# Mutating an antibody Fv against ImmR

The target is ImmR, a helix-turn-helix transcriptional regulator from Lachnospiraceae. The modelled antibody site spans several helices and their neighbouring loops.

Target sequence: MGMAVISERLIKAREFIGHNRKSFAEMLNIPYRTITNYENGSREPGSDYILKVADVCGCTTDWLLGLSDNPRSNSSYSAIVVQENDPLLKTLCANYEGLNAEGREKLVDYSDDLIQSNKYKKFVSSGILQEKA

Starting Fv: VH: DVQLQESGPSLVKPSQTLSLTCSVTGDSILYNRWSWIRKFPGNRLEYMGYVVFRGKTSYNPSLKSRISITRDTSKNQYYLDLNSVTTEDTATYYCANQPDGYWGQGTLVTVSA VL: DIVLTQSPATLSVTPGNSVSLSCRASQSVMLDLHWYQQKSHESPRLLIKYTSMRISGIPSRFRGRGRGTRFRLSINSVETEDFGMYFCQQVFDNPSTFGGGTKLEIK

This is the structural model for those sequences.
């Protein structure tokens, strides 16, 4: 169960953000062969690799390890409650979780810009933000 | 199980835009790579492009000026638009996900005057 | 673009015999090669990903091997349901490309 599930989910996580093995290896500065060995199950990845994949690919470590069926498991808590009332907020939360630290900062900066503008205040659903192009 | 189904016109005139829809059931299109692939007469397959997380796209350079792949996550659908078609765009068009390898049944689109 | 050359173009075989299909890449694709089967009037079916990783539900008589520029798909003891087209696909470099196919037909 564990090794086969982890290998398949490592592949899915990388593909999720649009990377082949070559570009993923370059992005992480990790040898291509190391990635292939983790993904084909011939080598067990350590916790440092699992944590890095979760961070870069925007998925949970629980999902990678086969402990959850949802790669974006915000469901354990208030994310579900918040999302029940606003489909756009659900999408925004999923997007935020899929961003790296730099991307999250840019998203917050954009939301601050919108709040500082008088044009968009008092729009109830305006708390949902689009990432800048 | 994941299922994909293509829909759209079977006949398109030259210079028009070919527009196809892929309807997905059994999985959310938020989470995987969603592709368009076409098969020409004579069994040649061409990878056209994909859409992934946050609507990010990648296109085959041979199609880059003419292709657009978009999605609507609320409908769990993604779309192909191919502009300025010619008879050379006549093919069976497939939607597919990766890495699981589920494909739709394919839809034949004929480009003819 | 990376060109994949499949050989032979057609392979005739009597059920029960074993076959091997070839896919050669114009440059190394490492292990990033997939195999598909397509029967008449059906969509392609992924058999093997990343050279040798058989997809769930695919019979063990299908085996993939290779590295770099040379890849083979073996079918041990061909069954009547195995006849159809077989394609290789590289996912090493963009754009992803497919081979021209091998038709497996009854002898």
């Amino acid at each position: 169960m564990g090794m086969a599930v982890i290998s398949e989910r490592l592949i899915k996580a990388r593909e999720f953000i649009g990377h082949n093995r070559k570009s993923f290896a370059e992005m992480l500065n990790i040898p291509y062969r190391t990635i292939t060995n983790y993904e084909n199950g011939s080598r067990e990845p350590g916790s440092d690799y699992i944590l890095k994949v979760a961070d870069v690919c925007g998925c949970t470590t629980d999902w990678l390890l086969g402990l959850s069926d949802n790669p974006r498991s915000n469901s354990s808590y208030s994310a579900i409650v918040v999302q029940e009332n606003d489909p756009l907020l659900k999408t925004l939360c999923a997007n935020y979780e899929g961003l790296n630290a730099e991307g999250r900062e840019k998203l917050v900066d954009y939301s601050d810009d919108l709040i500082q503008s008088n044009k968009y205040k008092k729009f109830v659903s305006s708390g949902i933000l689009q990432e800048k192009a | 199980d994941v299922q994909l189904q293509e829909s759209g016109p079977s006949l398109v005139k030259p210079s028009q835009t070919l527009s196809l829809t892929c309807s997905v059931t059994g999985d959310s299109i938020l989470y995987n790579r969603w592709s368009w692939i076409r098969k020409f007469p004579g069994n040649r397959l061409e990878y056209m492009g994909y859409v992934v997380f946050r609507g990010k796209t990648s296109y085959n350079p041979s199609l880059k000026s003419r292709i657009s792949i978009t999605r609507d996550t609320s409908k769990n659908q993604y779309y192909l638009d191919l502009n300025s078609v010619t008879t050379e765009d006549t093919a069976t068009y497939y939607c597919a996900n990766q890495p699981d390898g589920y494909w739709g049944q394919g839809t034949l689109v004929t480009v003819s005057a | 673009d990376i060109v994949l050359t499949q050989s032979p173009a057609t392979l005739s075989v009597t059920p029960g015999n074993s076959v091997s299909l070839s896919c050669r890449a114009s440059q190394s694709v490492m292990l990033d090669l997939h195999w598909y089967q397509q029967k008449s009037h059906e969509s392609p079916r992924l058999l093997i990903k990343y050279t040798s990783m058989r997809i769930s539900g695919i019979p063990s008589r299908f085996r993939g091997r290779g590295r770099g520029t040379r890849f083979r798909l073996s079918i041990n003891s061909v069954e009547t349901e195995d006849f159809g087209m077989y394609f290789c696909q590289q996912v090493f470099d963009n754009p992803s490309t497919f081979g021209g196919g091998t038709k497996l037909e009854i002898k």

The site includes target E8, I11, K12, R14, E15, F16 and I17 on one helix, the G18–N20 loop, helical R21, K22, Y32, R33 and C57, and loop residues P71 and R72. HC and LC mark the binder's heavy and light chains, each numbered sequentially. Every variant is built on the template, the best design so far. All structures and binding effects are computed and await experimental testing.

## Variant 1

Computed against the starting template, HC P99L with LC D32T is strongly negative for binding. In the template, HC P99 in CDR-H3 rests against target I11, K12 and E15, while LC D32 in CDR-L1 forms a salt bridge with target R21 and a hydrogen bond with target Y32. Neutral threonine cannot keep that charge pair, but the variant has no reliable pose, so the cause is uncertain.

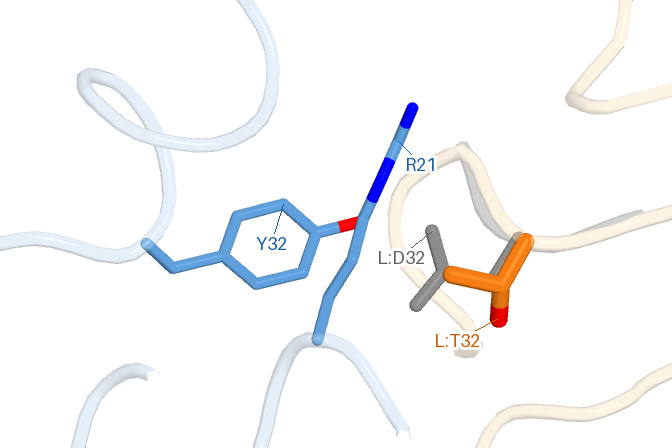
LC D32T overlaid on the template pose near target R21 and Y32, with the old side chain gray, the new one orange and target residues blue. These views use one predicted model apiece and draw its polar contacts as dashes; a bond that most other predictions lack is treated as absent in the text.

## Variant 2

With HC Y31F, LC L31E and LC F92Y, predicted binding improves relative to the template. LC E31 trades a backbone hydrogen bond to target Y32 for a salt bridge with target R33. HC F31 keeps contact with target R72 but loses target F16 and P71. LC Y92 preserves a backbone hydrogen bond to target N20 and packing against target K22 and Y32. The new charge pair may help, though no mutation is isolated. All three carry forward.

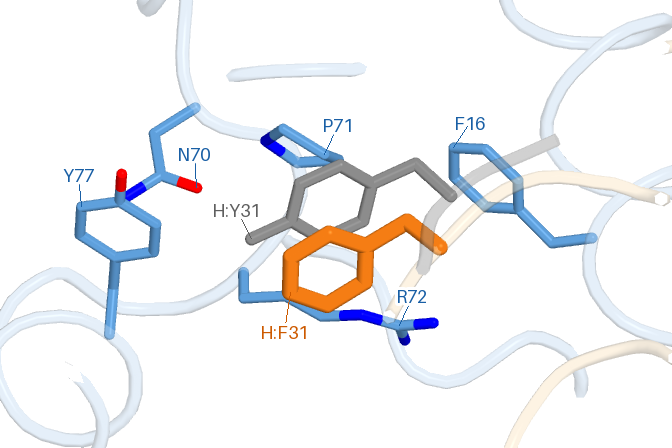
HC Y31F near target F16, P71 and R72.

## Variant 3

If HC R33K and HC P99A are introduced, the predicted verdict is essentially no change. HC K33 loses arginine's salt bridge to target E15, and the smaller HC A99 touches target E15 without reaching I11 or K12. New contacts elsewhere, with target I17 and I80, may compensate. The template stays.

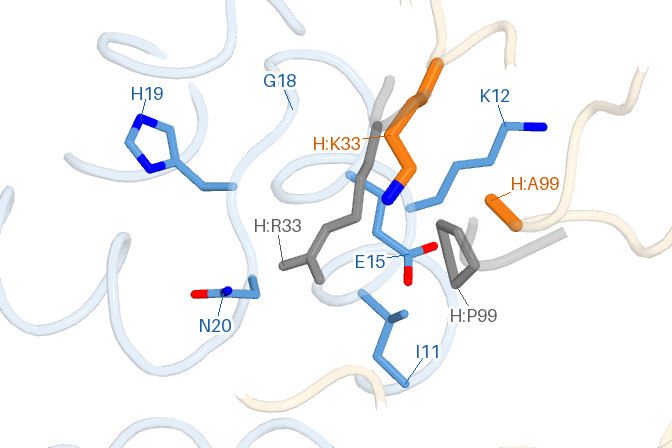
HC R33K and HC P99A near target I11, K12, E15 and G18.

## Variant 4

Honestly, the mutant combining HC R33P, HC Y50E, LC Y50R and LC N94S looks like a large step backward in the model. The pose shifts, HC P33 cannot pair with target E15, and HC E50 loses the hydrogen bond to the target G18 backbone. LC R50 gives up a hydrogen bond to target R14 and brings positive charge near target R21, probably causing repulsion. LC position 94 stays peripheral.

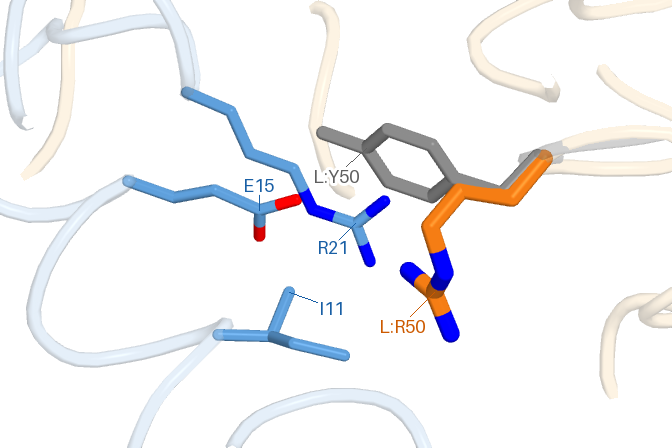
LC Y50R near target I11, E15 and R21, with the template overlaid on the new pose.

## Variant 5

HC P99L with LC D32G gives a predicted affinity loss. HC L99 retains only target E15 among proline's partners. LC G32, lacking a side chain, loses the bonds to target R21 and Y32. Removing aspartate beside a target arginine plausibly costs binding, although the leucine again prevents a clean comparison.

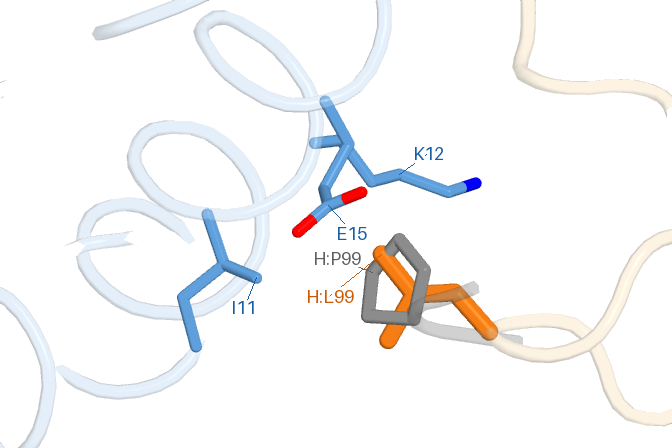
HC P99L near target I11, K12 and E15.

## Variant 6

For HC N32Q with LC Y50L, predicted affinity is flagged down. HC position 32 only grazes the target before and after. LC L50 in CDR-L2 still lies against target I11 and R21 but loses the hydrogen bond to target R14, suggesting that hydrophobic contact alone does not replace tyrosine.

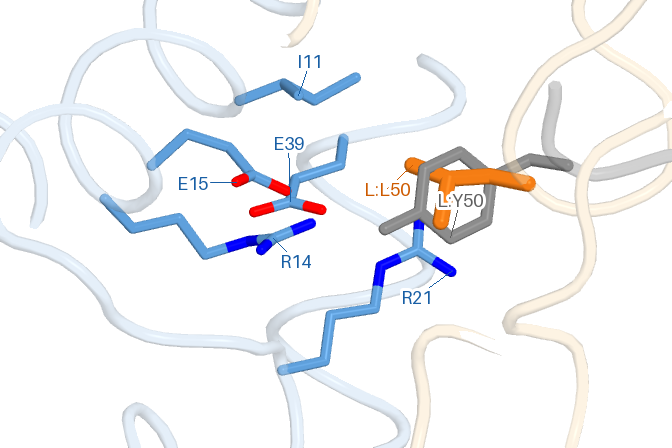
LC Y50L near target I11, R14 and R21.

## Variant 7

Computed against the template, HC R33K with HC F53Q is positive for binding. HC K33 keeps the salt bridge to target E15 this time. Where HC F53 in CDR-H2 leans on target R72, glutamine fits against target F16 and I17. It hydrogen-bonds to target R72 and the C57 backbone, and its own backbone bonds to that of target F16. A flexible amide seems to suit these polar groups better than a phenyl ring. Both mutations enter the template.

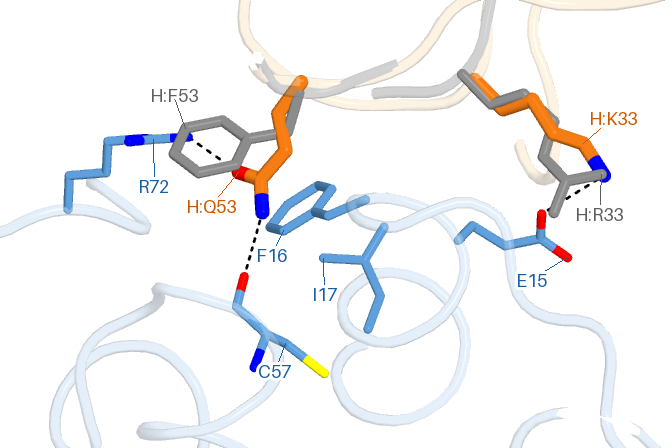
HC F53Q and HC R33K near target E15, F16, I17, C57 and R72, with the previous template overlaid on the new pose.

## Variant 8

With HC V52Y and LC D93Q, predicted binding deteriorates sharply. HC Y52 touches target I17 and G18 as valine does, but the pose shifts and HC K56 loses its hydrogen bond to the target I17 backbone. LC Q93 replaces a salt bridge to target K22 with a hydrogen bond. Added bulk, lost charge or both could be responsible.

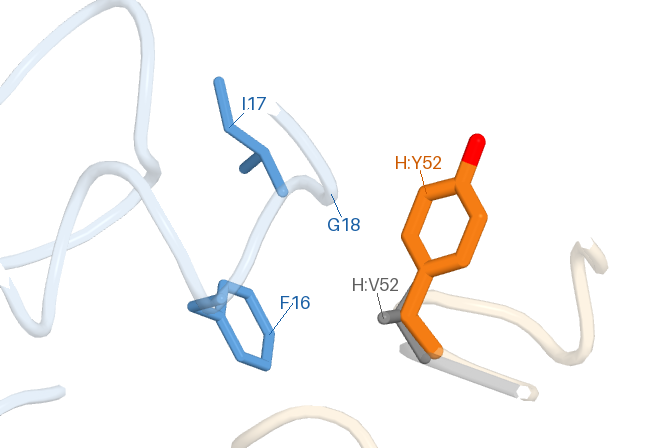
HC V52Y near target F16, I17 and G18, with the template overlaid on the new pose.

## Variant 9

If HC P99I and LC Y92K are introduced, the computed verdict is little change. HC I99 exchanges target I11 for F16 as a partner. LC K92 loses aromatic packing and sits near the like-charged target K22, yet keeps its backbone hydrogen bond to target N20. That bond needs no particular side chain, which may partly explain the tolerance. Neither mutation is kept.

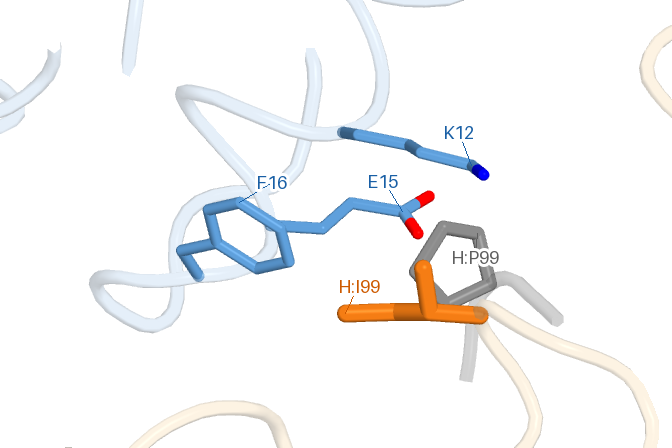
HC P99I near target K12, E15 and F16, with the template overlaid on the new pose.

## Variant 10

The mutant carrying HC K33R, HC Q53Y and HC P99L looks like a step backward in predicted binding. HC R33 maintains the salt bridge to target E15, and HC L99 loses target I11. HC Y53 merely brushes target F16, so the loss of glutamine's hydrogen bonds is a likely contributor.

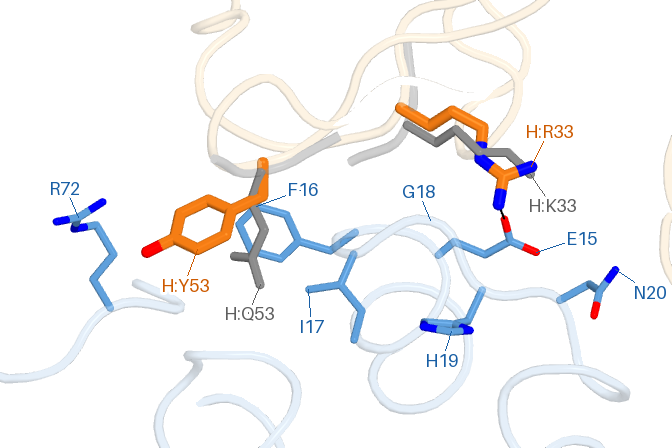
HC Q53Y and HC K33R near target E15, F16, I17 and R72.

## Variant 11

Combining HC L30E, HC N32D, HC P99V and LC D93L gives a large predicted affinity loss. No dependable pose emerges. In the template, HC L30 and N32 hardly engage the target, whereas HC P99 sits on the helix and LC D93 pairs with target K22. Leucine cannot preserve that salt bridge, but the mutations' effects cannot be separated.

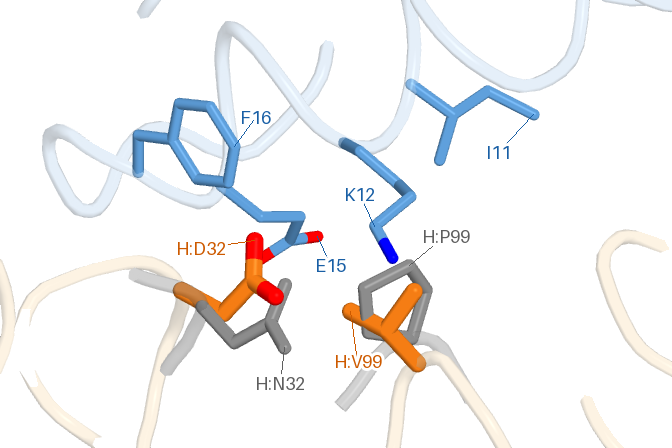
HC P99V and HC N32D overlaid on the template pose near target I11, K12, E15 and F16.

## Variant 12

For HC K33R, HC Q53F, HC P99L and LC D93E, the computed affinity flag points down. HC R33 and LC E93 conserve their salt bridges to target E15 and K22, respectively, while HC L99 contacts only target E15. HC F53 touches target I17 and I80 without glutamine's hydrogen bonds, again suggesting that an aromatic ring is the poorer fit here.

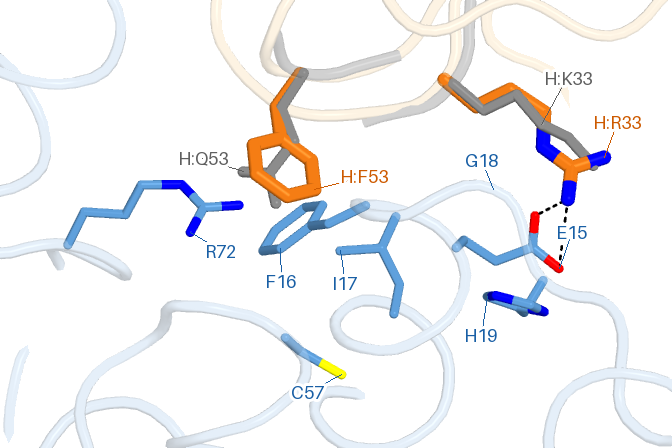
HC Q53F and HC K33R near target E15, F16, I17, C57 and R72, with the template overlaid on the new pose.

## Variant 13

With HC L30E, HC N32G, HC P99L and LC I55M, predicted binding improves. The pose shifts, and HC E30 in CDR-H1 turns a marginal contact with target R72 into a salt bridge. HC G32 remains peripheral, HC L99 touches only target E15, and LC position 55 makes no stable contact either way.

The new charge pair is a plausible contributor, perhaps aided by glycine's flexibility. However, HC L30E also occurs in variant 11, so any benefit appears to depend on the accompanying mutations. All four carry forward.

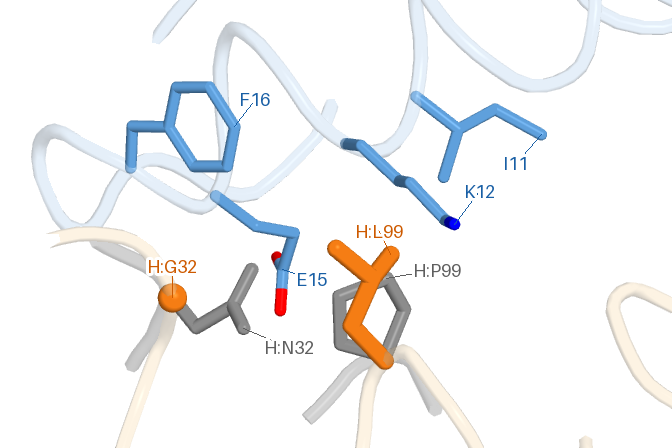
HC P99L and HC N32G near target I11, K12, E15 and F16.

## Variant 14

If HC F31G and HC L99I are introduced, the predicted verdict is impairment. In this template, the HC F31 ring covers target F16, P71 and R72, whereas glycine scarcely reaches target F16. HC I99 contacts target I11 instead of E15. Lost aromatic packing seems the likelier cause, since isoleucine is tolerated in variant 9.

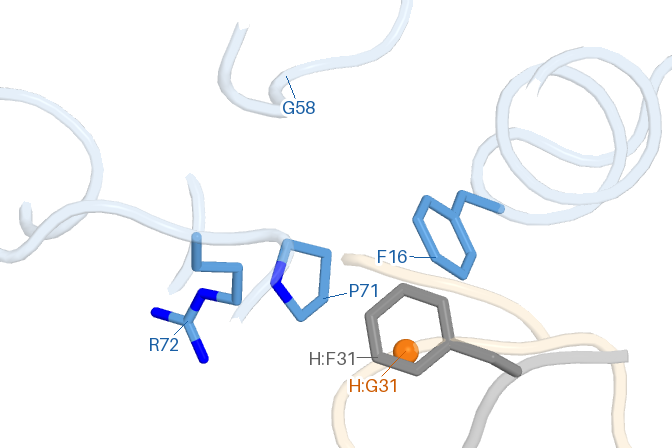
HC F31G near target F16, P71 and R72.

## Variant 15

Honestly, the HC L99R plus LC D32H mutant looks like a major setback in the model, which finds no convincing pose. Histidine removes the negative charge facing target R21, and arginine could bring positive charge near target K12. Both explanations are inferred from the template's geometry.

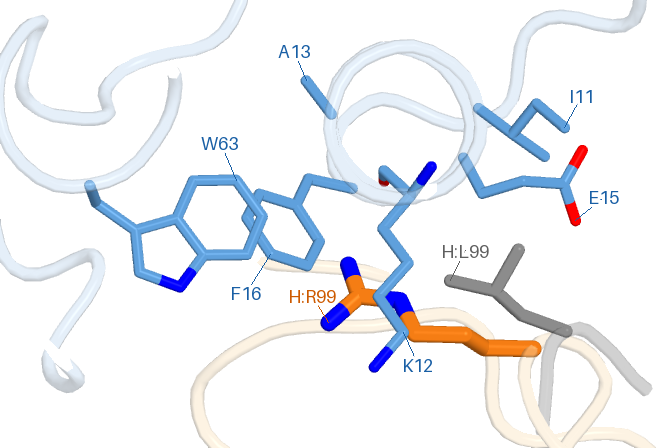
HC L99R overlaid on the template pose near target I11, K12, E15 and F16.

## Variant 16

HC Y50K, LC Y50V, LC Y92I and LC N94Y together give a steep predicted affinity loss. They remove the tyrosines lying against target G18, against target I11 and R21, and against target K22 and Y32, while adding bulk near target N20. Losing so much aromatic surface probably matters, but there is no trustworthy pose to show how.

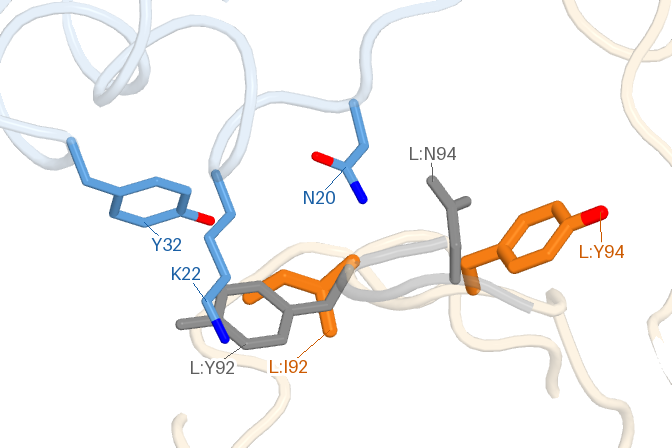
LC Y92I and LC N94Y near target N20, K22 and Y32.

## Variant 17

For LC D32R with LC N94R, predicted affinity is flagged far down. The binder cannot be placed reliably. LC R32 reverses the charge that pairs with target R21, and LC R94 replaces a residue skimming target N20. Repulsion from target R21 and K22 is a reasonable inference.

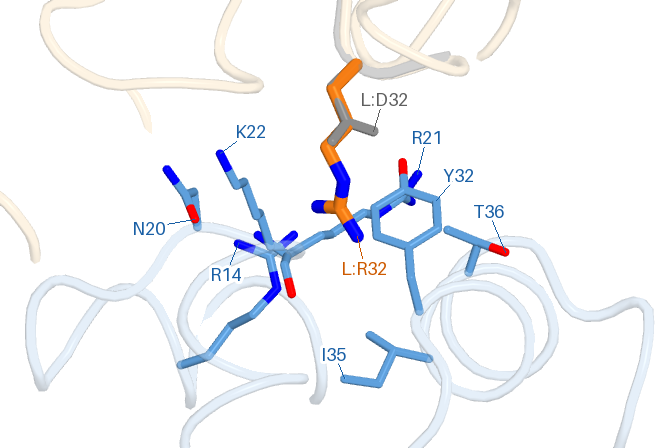
LC D32R overlaid on the template pose near target R14, R21, K22 and Y32.

## The final design

Variant 13 is the best overall, with a confidently modelled interface and far better predicted binding than the start. It carries HC L30E, Y31F, N32G, R33K, F53Q and P99L, together with LC L31E, I55M and F92Y.

Final Fv: VH: DVQLQESGPSLVKPSQTLSLTCSVTGDSIEFGKWSWIRKFPGNRLEYMGYVVQRGKTSYNPSLKSRISITRDTSKNQYYLDLNSVTTEDTATYYCANQLDGYWGQGTLVTVSA VL: DIVLTQSPATLSVTPGNSVSLSCRASQSVMEDLHWYQQKSHESPRLLIKYTSMRMSGIPSRFRGRGRGTRFRLSINSVETEDFGMYFCQQVYDNPSTFGGGTKLEIK

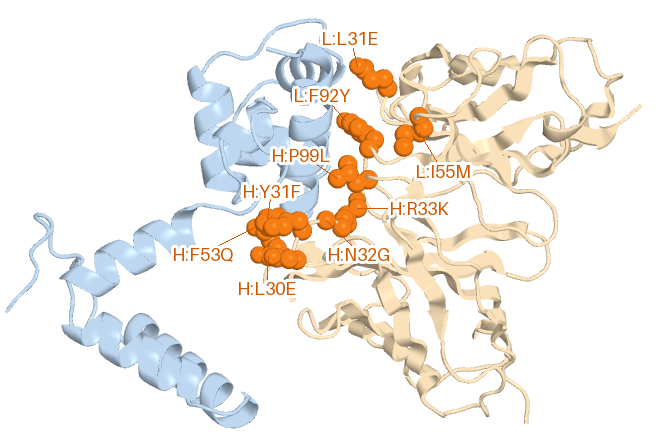
The final complex, with the target pale blue, the binder pale orange and side chains that differ from the start as orange spheres.

## What ImmR wants from a binder

The predictions favor matching the site's charges. Acidic HC E30, HC D100, LC D32 and LC D93 face target R72, K12, R21 and K22, respectively. Lysine or arginine at HC position 33 meets target E15, and LC K49 meets target E8. HC D100 and LC K49 are never varied, so their support comes from contacts alone.

Around target F16–G18, the predictions prefer an aromatic ring at HC position 31, compact HC V52 and hydrogen-bonding HC Q53. Tyrosine at position 50 of each chain supplies both packing and a hydrogen bond. HC position 99 accepts several nonpolar side chains, depending on context.

The predictions argue against removing the negative charge at LC position 32 or 93, adding positive charge near target R21, replacing either position 50 tyrosine, or returning a ring to HC position 53. Because every variant combines mutations, these preferences are inferred from recurring patterns and modelled contacts.